Target, the delta subunit of ATP synthase from an Alphaproteobacteria bacterium: MARKQVSFTRIAQRYARIVFSLSSSSGDTELMRTQIGALVHAYAASDEMRVLCSSPVIDRASKIAAMRALARHMNVLPLVESLLVAMAENDRLAALPFLGDAFEACVREAAGVAQIEITSAFPLDDANVHEIATHVGREMGVRAVAKLRIDPSLIGGVVVRYGSLQWDASVKGKLALAAQTMYRVGT

Starting binder, a minibinder of 69 residues: SQEAFEKRYAEAVEKVKEEAAEYQEMADALASGENGKYTKEEVIEKRKELDEKVAKFLKELLKEYDALN

Predicted starting complex, target first:
């Protein structure tokens, strides 16, 4: 059981919701979205950033100072700087890599867009990915966008997931009637 | 308590909406050239005040959230 990851994911989801609500109310959501994305990218690209965010040897004051310096170097919104400093003060910097996905989920929810996860043993054309998302969105009564994940260990086919629901999808045409029937009953 | 947190959260969101609307009204008046009612410097200062207030609300809300969890 991945208790530590689940905890940081939940923290990131709550922090992102609060930050989204504030940025939406102040009219800064799109810039906020871009800047959070840049921070997550910096985290993924830098060993030094990952160590700073997770190391127990680096004291809290040093983490706070580093976050202020990073925020000023990147010329982020005061709200983004405040977020980084608060995460350092609260010992939550390990949640930083999860903020991007969490904030994007807030954006999609506000726009009425669902994200579906498509897991395939093989790469799929962008057109096929889009077609699957459009079909699922139509069946669910929402706009949907897809996130493609390649899992070579997947035996056969393609698996489509939306929330707690999942089903196999054929590559050609629309989803099978049996899958649609099971989907409705299983909800 | 969680209920008290949610109330303060909602109040903060509404206050930010109010302050942002005040800023936007000033910015729109400046952009339209409406009778010179606001200077460029006044609009910039109002925006800075909005940004500082939003950042302060975030800091307070995250501190309260973490204290509950």
């Amino acid at each position: 059981m991945a208790r530590k990851q689940v905890s940081f994911t939940r923290i990131a989801q709550r922090y992102a919701r609060i930050v989204f609500s504030l940025s939406s109310s102040s009219g800064d959501t799109e810039l906020m979205r871009t800047q959070i994305g840049a921070l997550v990218h910096a985290y993924a690209a830098s060993d030094e950033m990952r160590v700073l965010c997770s190391s127990p040897v680096i004291d809290r004051a040093s983490k706070i100072a580093a976050m202020r310096a990073l925020a000023r170097h990147m010329n982020v919104l005061p709200l983004v700087e405040s977020l980084l400093v608060a995460m350092a003060e609260n010992d939550r910097l390990a949640a930083l890599p999860f903020l991007g996905d969490a904030f994007e989920a807030c954006v999609r929810e506000a726009a009425g867009v669902a994200q579906i996860e498509i897991t395939s043993a093989f790469p799929l054309d962008d057109a096929n990915v889009h077609e699957i998302a459009t079909h699922v969105g139509r069946e669910m009564g929402v706009r949907a966008v897809a996130k493609l994940r390649i899992d070579p260990s997947l035996i056969g086919g393609v698996v489509v997931r939306y929330g707690s629901l999942q089903w196999d999808a054929s590559v050609k045409g629309k989803l099978a009637l049996a899958a649609q029937t099971m989907y409705r009953v299983g909800t | 308590s969680q209920e008290a947190f949610e109330k303060r959260y909602a109040e903060a969101v509404e206050k930010v909406k109010e302050e942002a609307a005040e800023y936007q009204e000033m910015a729109d008046a400046l952009a339209s050239g409406e009778n010179g009612k606001y200077t460029k410097e006044e609009v910039i200062e109002k925006r800075k005040e909005l940004d500082e207030k939003v950042a302060k609300f975030l800091k307070e809300l995250l501190k309260e959230y973490d204290a509950l969890n």

The delta subunit helps hold the two halves of ATP synthase together. Nothing here was measured: the structures were modelled, and binding was judged in silico from the model's own rating of each interface.

The starting design laid two helices against a mostly helical patch of the target. At the centre, the binder's Leu58 sat among target residues Val19, Leu22, Leu79, Ser82 and Leu83, while Leu61 and Leu62 covered target Ile18. Charged and polar contacts surrounded this greasy core. On the first helix, binder Glu6 formed a salt bridge with target Arg14, and the Tyr9 side chain hydrogen-bonded to target Ser21 and to the backbone of target Arg17. On the second, Arg47 paired with target Asp28 near one end, and Asp66 reached target Tyr15, Asn90 and Arg92 near the other. This was the first working design.

## Mutant 1: K17G + A55N

The changes were K17G on the first helix and A55N on the second. Computed binding went down sharply, and the working design stayed as it was. Lys17 had rested against target Ser25, while Ala55 had hydrogen-bonded through its backbone to target Ser82. With both replaced, the model could not place the binder with confidence. The larger, polar Asn may have fitted poorly where small Ala had allowed a close approach, but the pair was tested together, so neither change can be blamed alone.

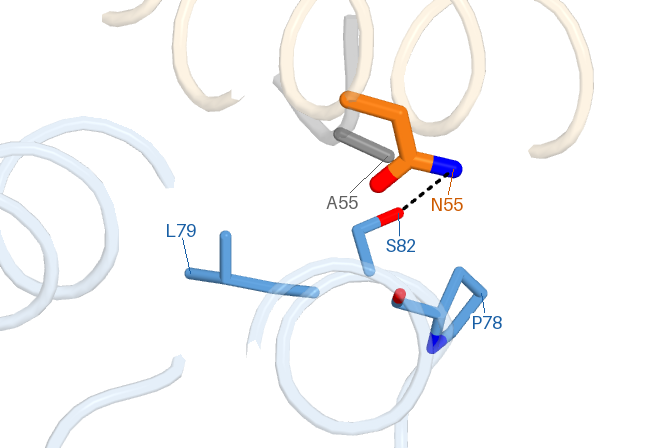
Close-up of A55N, with the old side chain in gray, the new one in orange and target residues Pro78, Leu79 and Ser82 in blue. In every panel, a dashed line is a polar contact in that particular model; the text counts only contacts that most of the models share.

## Mutant 2: L62W

This mutant carried one change on the second helix, L62W. It was a much poorer predicted binder, so Leu62 was kept. Leu62 had covered target Tyr15 and Ile18, both of which offer nonpolar surface. Trp is nonpolar over most of its surface too, but far bulkier, and no reliable placement came out of the model. The likely problem was size: a space that suited Leu may not have had room for Trp.

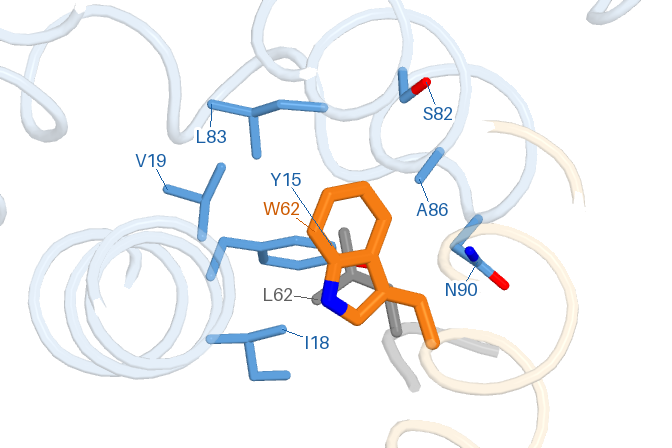
Close-up of L62W with target residues Tyr15, Ile18, Val19, Ser82, Leu83, Ala86 and Asn90.

## Mutant 3: D66V

The change was D66V, near the end of the second helix. By the model, this mutant was far less likely to bind, and Asp66 stayed in the working design. Asp66 had formed a salt bridge with target Arg92 and hydrogen bonds with target Tyr15 and Asn90. Val has neither charge nor a hydrogen-bonding side chain, so it could replace none of these. Their loss probably contributed to the failure to find a dependable pose.

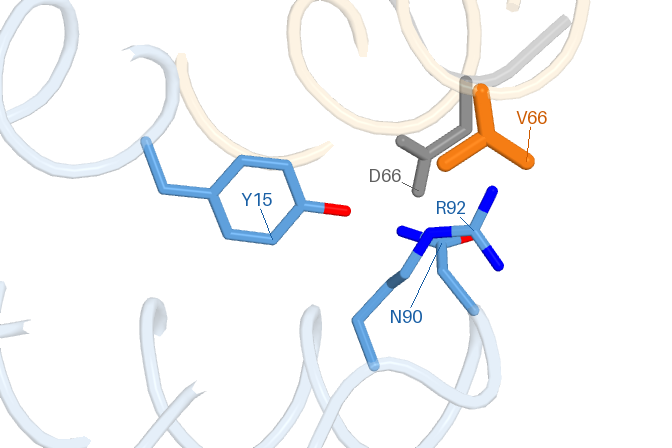
Close-up of D66V with target residues Tyr15, Asn90 and Arg92.

## Mutant 4: D66R

The same position was tried with the opposite charge, D66R. Again computed binding fell by a large margin, and Asp66 was retained. Unlike Val, Arg can form hydrogen bonds, but its positive charge would face target Arg92, where Asp66 had offered a negative partner. Repulsion between like charges is a reasonable inference, though the model gave no trustworthy pose in which to check it.

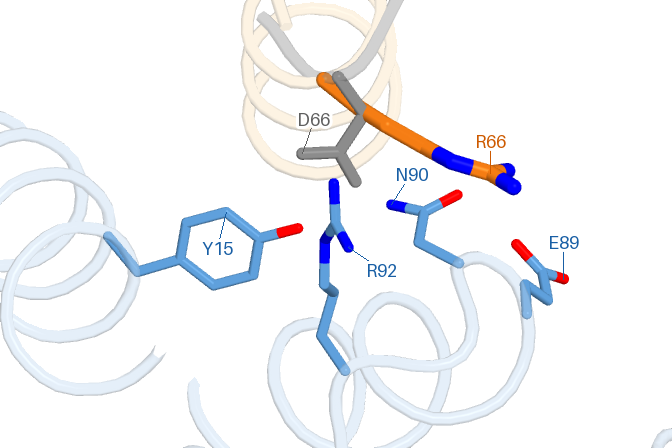
Close-up of D66R, laid onto the earlier design's pose, with target residues Tyr15, Glu89, Asn90 and Arg92.

## Mutant 5: D51T

The change was D51T on the second helix. The result was a far poorer predicted binder, and Asp51 remained. Asp51 had touched target Pro78 and sat near target Asp28, a residue of like charge. Removing that charge might have been expected to ease repulsion, yet the predicted interface was no longer convincing. The contacts don't explain why.

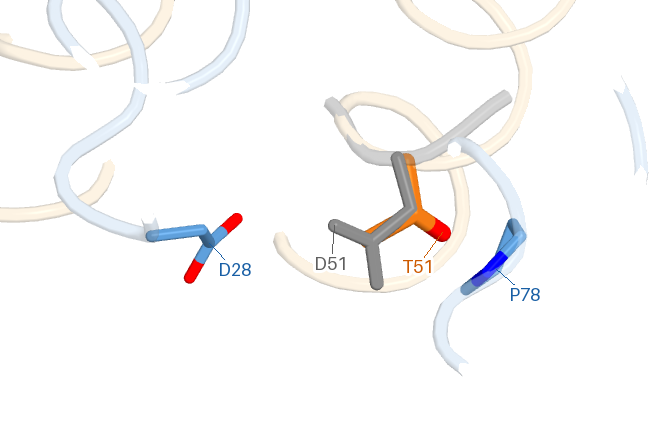
Close-up of D51T, laid onto the earlier design's pose, with target residues Asp28 and Pro78.

## Mutant 6: K15E

The change was K15E on the first helix, a reversal of charge. Computed binding went up by a large margin, and Glu15 was carried forward into the working design. Neither Lys15 nor Glu15 held a steady contact with the target. The differences lay elsewhere: binder Val16 moved from target Ser25 and Ser26 to Leu22, Ala20 moved from Ser26 to Ser24, and Lys59 gained a salt bridge with target Glu89. These shifts accompanied the gain, but the contacts don't show how position 15 produced it.

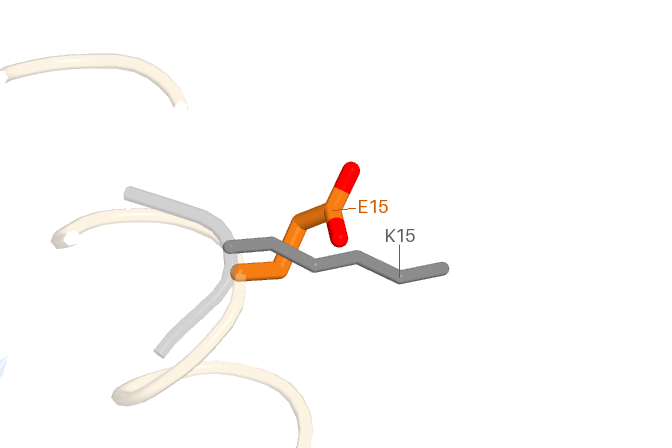
Close-up of K15E, where no target residue is close enough to be drawn.

## Mutant 7: V54K

The change was V54K on the second helix. This mutant was a better predicted binder, and Lys54 joined the working design. Val54 had rested on target Leu22 and Leu79. Lys54 kept the contact with Leu79, gave up Leu22, and gained both contact and a hydrogen bond with target Ser24. Elsewhere, binder Asp66 lost its hydrogen bond to target Asn90. A plausible reading is that the long Lys side chain suited a site with nonpolar surface on one side and a polar Ser on the other.

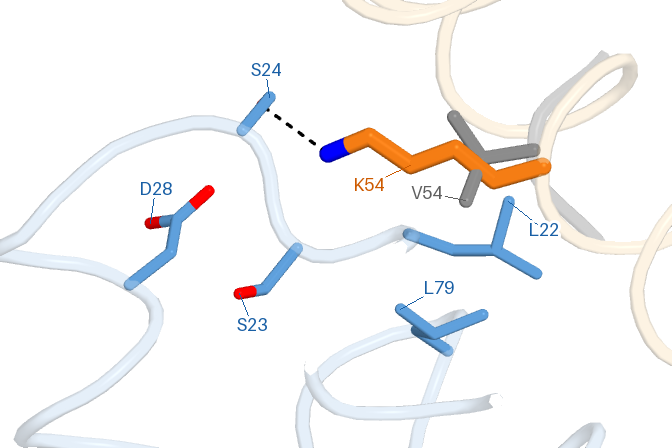
Close-up of V54K with target residues Leu22, Ser23, Ser24, Asp28 and Leu79.

## Mutant 8: N35D

The change was N35D, in the loop between the helices. Computed binding was essentially unchanged, so Asn35 was kept. Neither side chain made a steady contact with the target. At a position this detached from the interface, an added negative charge apparently mattered little.

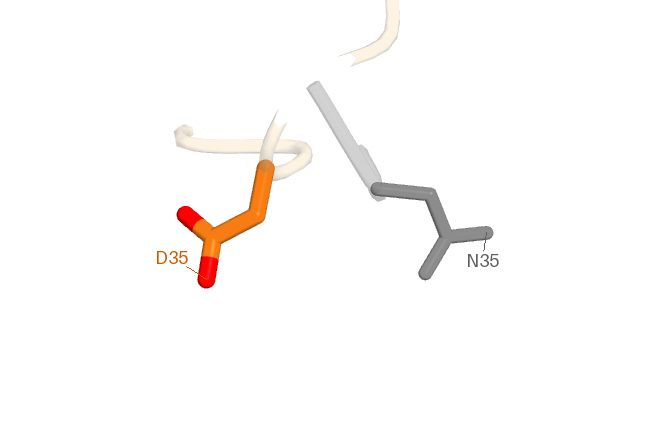
Close-up of N35D, where no target residue is close enough to be drawn.

## Mutant 9: D51N + L58H

Two changes on the second helix were made together, D51N and L58H. By the model, the mutant was far less likely to bind, and both original residues stayed. Asp51 had touched target Pro78, while Leu58 had filled the nonpolar centre formed by target Val19, Leu22, Leu79 and Leu83, with Ser82 beside them. No credible pose remained. Polar His was probably a poor match for that greasy pocket, but the share of the loss due to D51N is unknown.

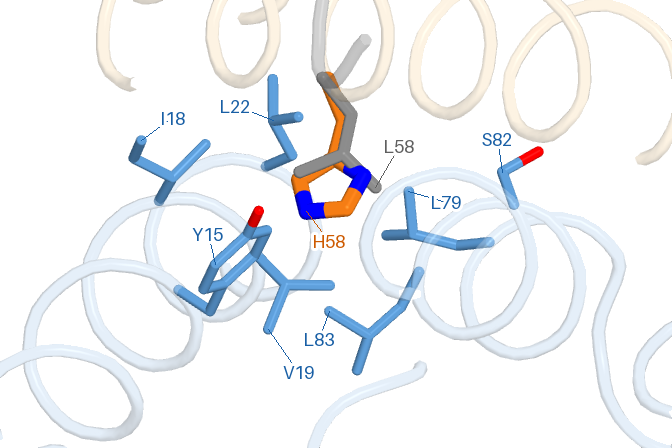
Close-up of L58H with target residues Tyr15, Ile18, Val19, Leu22, Leu79, Ser82 and Leu83.

## Mutant 10: R47K

The change was R47K on the second helix, which kept the positive charge. The model saw no real difference in binding, and Arg47 stayed. Arg47 had paired with target Asp28, whereas Lys47 held no steady contact, and binder Ala20 also lost its contact with target Ser24. Since the prediction hardly moved, the salt bridge with Asp28 seems to have contributed little to it.

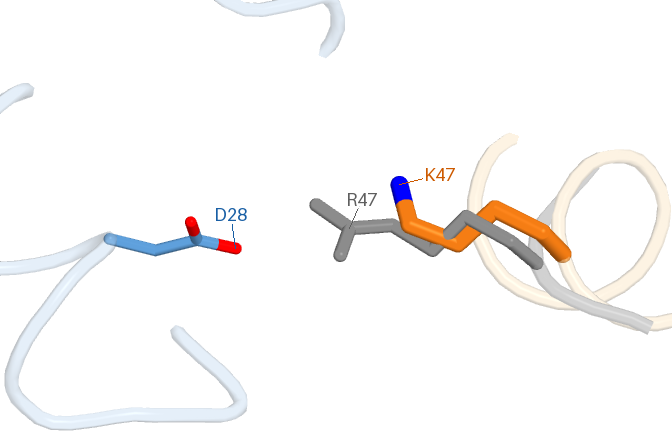
Close-up of R47K with target residue Asp28.

## Mutant 11: Y9F + Y65S

The changes were Y9F on the first helix and Y65S on the second. Together they made a better predicted binder, and both were carried forward. Phe9 lost the hydrogen bonds Tyr9 had made to target Ser21 and the Arg17 backbone, but still lay against Arg17, Ile18 and Ser21. Ser65 exchanged Tyr65's broad contact with target Arg14 and Tyr15 for a hydrogen bond to Arg14. Around them, binder Glu6 switched its salt bridge from Arg14 to Arg17, Asp66 added one with Arg14, and Asn69 came to rest on Arg14. The smaller Ser may have left more room around Arg14, but the two changes were not separated, so the gain belongs to the pair.

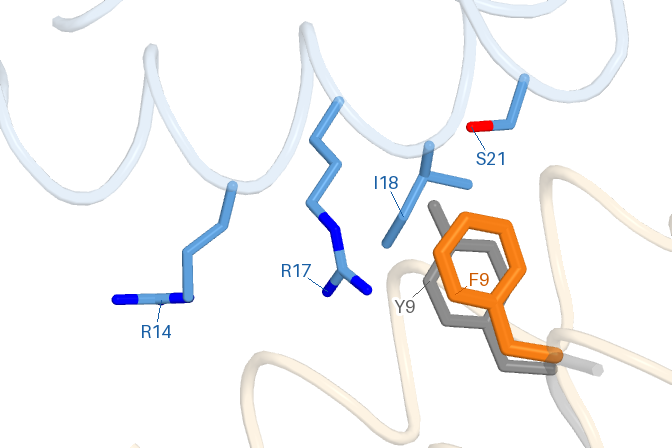
Close-up of Y9F with target residues Arg14, Arg17, Ile18 and Ser21.

## Mutant 12: F9W

The change was F9W on the first helix. Computed binding stayed about level, and Phe9 was kept. Trp9 covered the same target residues, Arg17, Ile18 and Ser21, and added a hydrogen bond to Ser21. Meanwhile, binder Glu6 lost its salt bridge with Arg17, and Lys54 lost its packing against Ser24. These gains and losses may have roughly cancelled. Either aromatic ring appeared acceptable here.

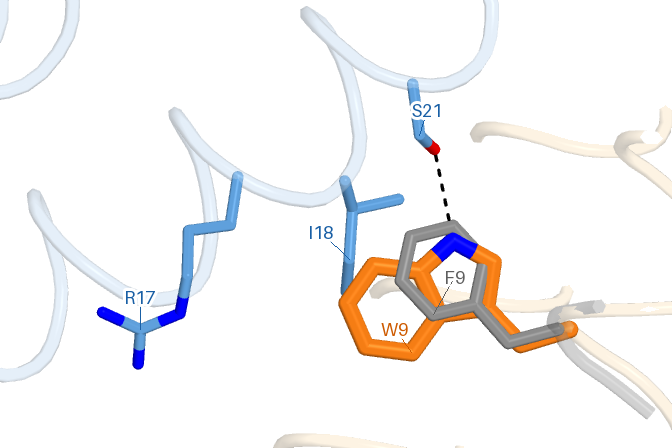
Close-up of F9W with target residues Arg17, Ile18 and Ser21.

## Mutant 13: D66I

Position 66 was changed again, this time as D66I. The mutant was a poorer predicted binder, though the drop was not among the large ones, and Asp66 stayed. In the working design, Asp66 formed salt bridges with target Arg14 and Arg92 and a hydrogen bond with Tyr15. Ile66 instead lay against Asn90 and Arg92. Nearby, Ser65 kept touching Arg14 but lost its hydrogen bond, and Asn69 lost its contact with Arg14. The likeliest cost was the missing negative charge between two arginines, which nonpolar contact did not repay.

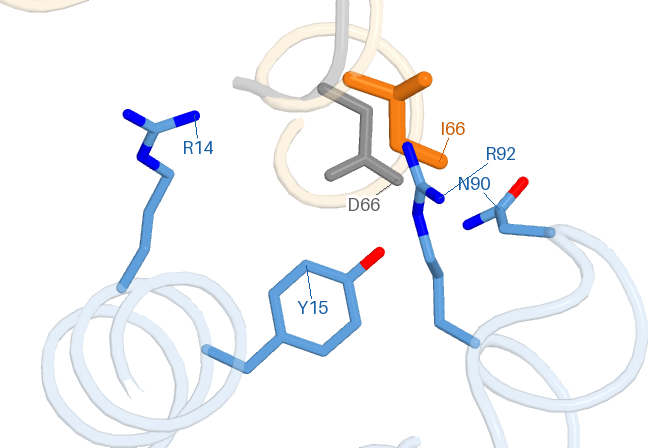
Close-up of D66I with target residues Arg14, Tyr15, Asn90 and Arg92.

## Mutant 14: A20G

The change was A20G on the first helix. By the model, binding was as likely as before, and Ala20 was kept. Both residues only grazed target Ser24. Removing one small methyl group from such a slight contact probably changed little.

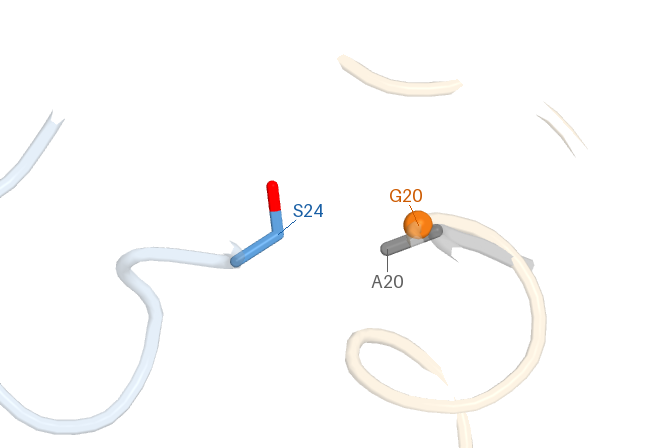
Close-up of A20G with target residue Ser24.

## Mutant 15: F5Y + L50D

The changes were F5Y on the first helix and L50D on the second. Computed binding dropped steeply, and neither change was kept. Phe5 had covered target Ile18, while Tyr5 held no steady contact. Leu50 had made only a marginal contact with target Ser24, which Asp50 lost. Binder Lys54 also let go of both Ser24 and Leu79. Placing a charge at position 50 may have disturbed that neighbourhood, but the two changes cannot be told apart.

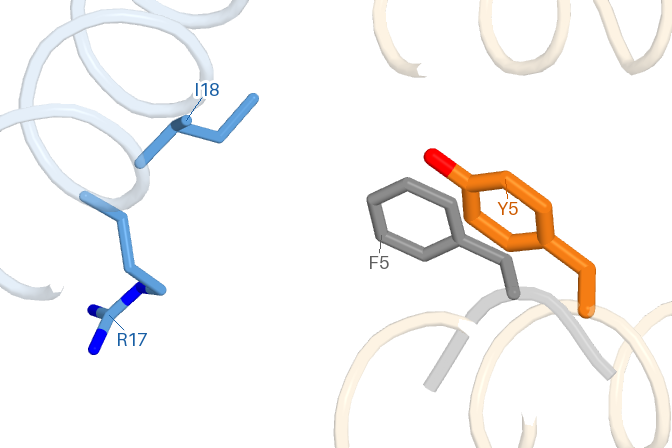
Close-up of F5Y with target residues Arg17 and Ile18.

## The design that came out best

The best predicted binder was the working design after Y9F + Y65S, which also carried K15E and V54K. Its computed binding was far above that of the start, with a confidently predicted interface.

Final binder: SQEAFEKRFAEAVEEVKEEAAEYQEMADALASGENGKYTKEEVIEKRKELDEKKAKFLKELLKESDALN

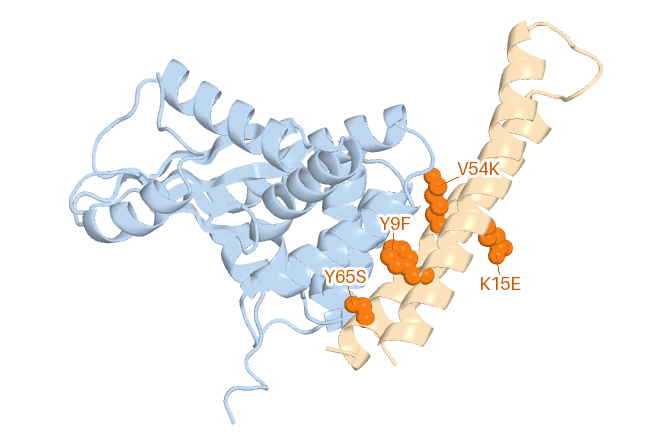
The whole final complex, with the target in pale blue, the binder in pale orange and the side chains that differ from the start as orange spheres.

## What this target wants from a binder

The predictions favored a nonpolar core on the second helix, ringed by well-matched polar and charged residues. Leu58 filled the centre of the target's Val19, Leu22, Leu79 and Leu83 cluster; His there failed, though alongside D51N. Leu62 suited Tyr15 and Ile18, and Trp in its place did badly on its own. On the first helix, position 9 accepted Phe or Trp against Arg17, Ile18 and Ser21. Phe5 covered Ile18, but its replacement by Tyr was tested only together with L50D.

Position 66 gave the clearest lesson. Asp suited the arginine-rich end of the site, and Val, Arg and Ile all lowered computed binding. Lys54 served the border between Leu79 and Ser24 better than Val. Ser65 worked next to Arg14, although its benefit was never separated from that of Phe9.

Some positions resist a simple rule. Asp51 was best left alone, since Thr did badly there for no visible reason, and Glu15 helped without touching the target. Positions 20, 35 and 47 tolerated the mild changes tried. What the predictions warn against is oversized side chains at position 62, loss of the negative charge at position 66 and, more tentatively, polar residues in the core around Leu58.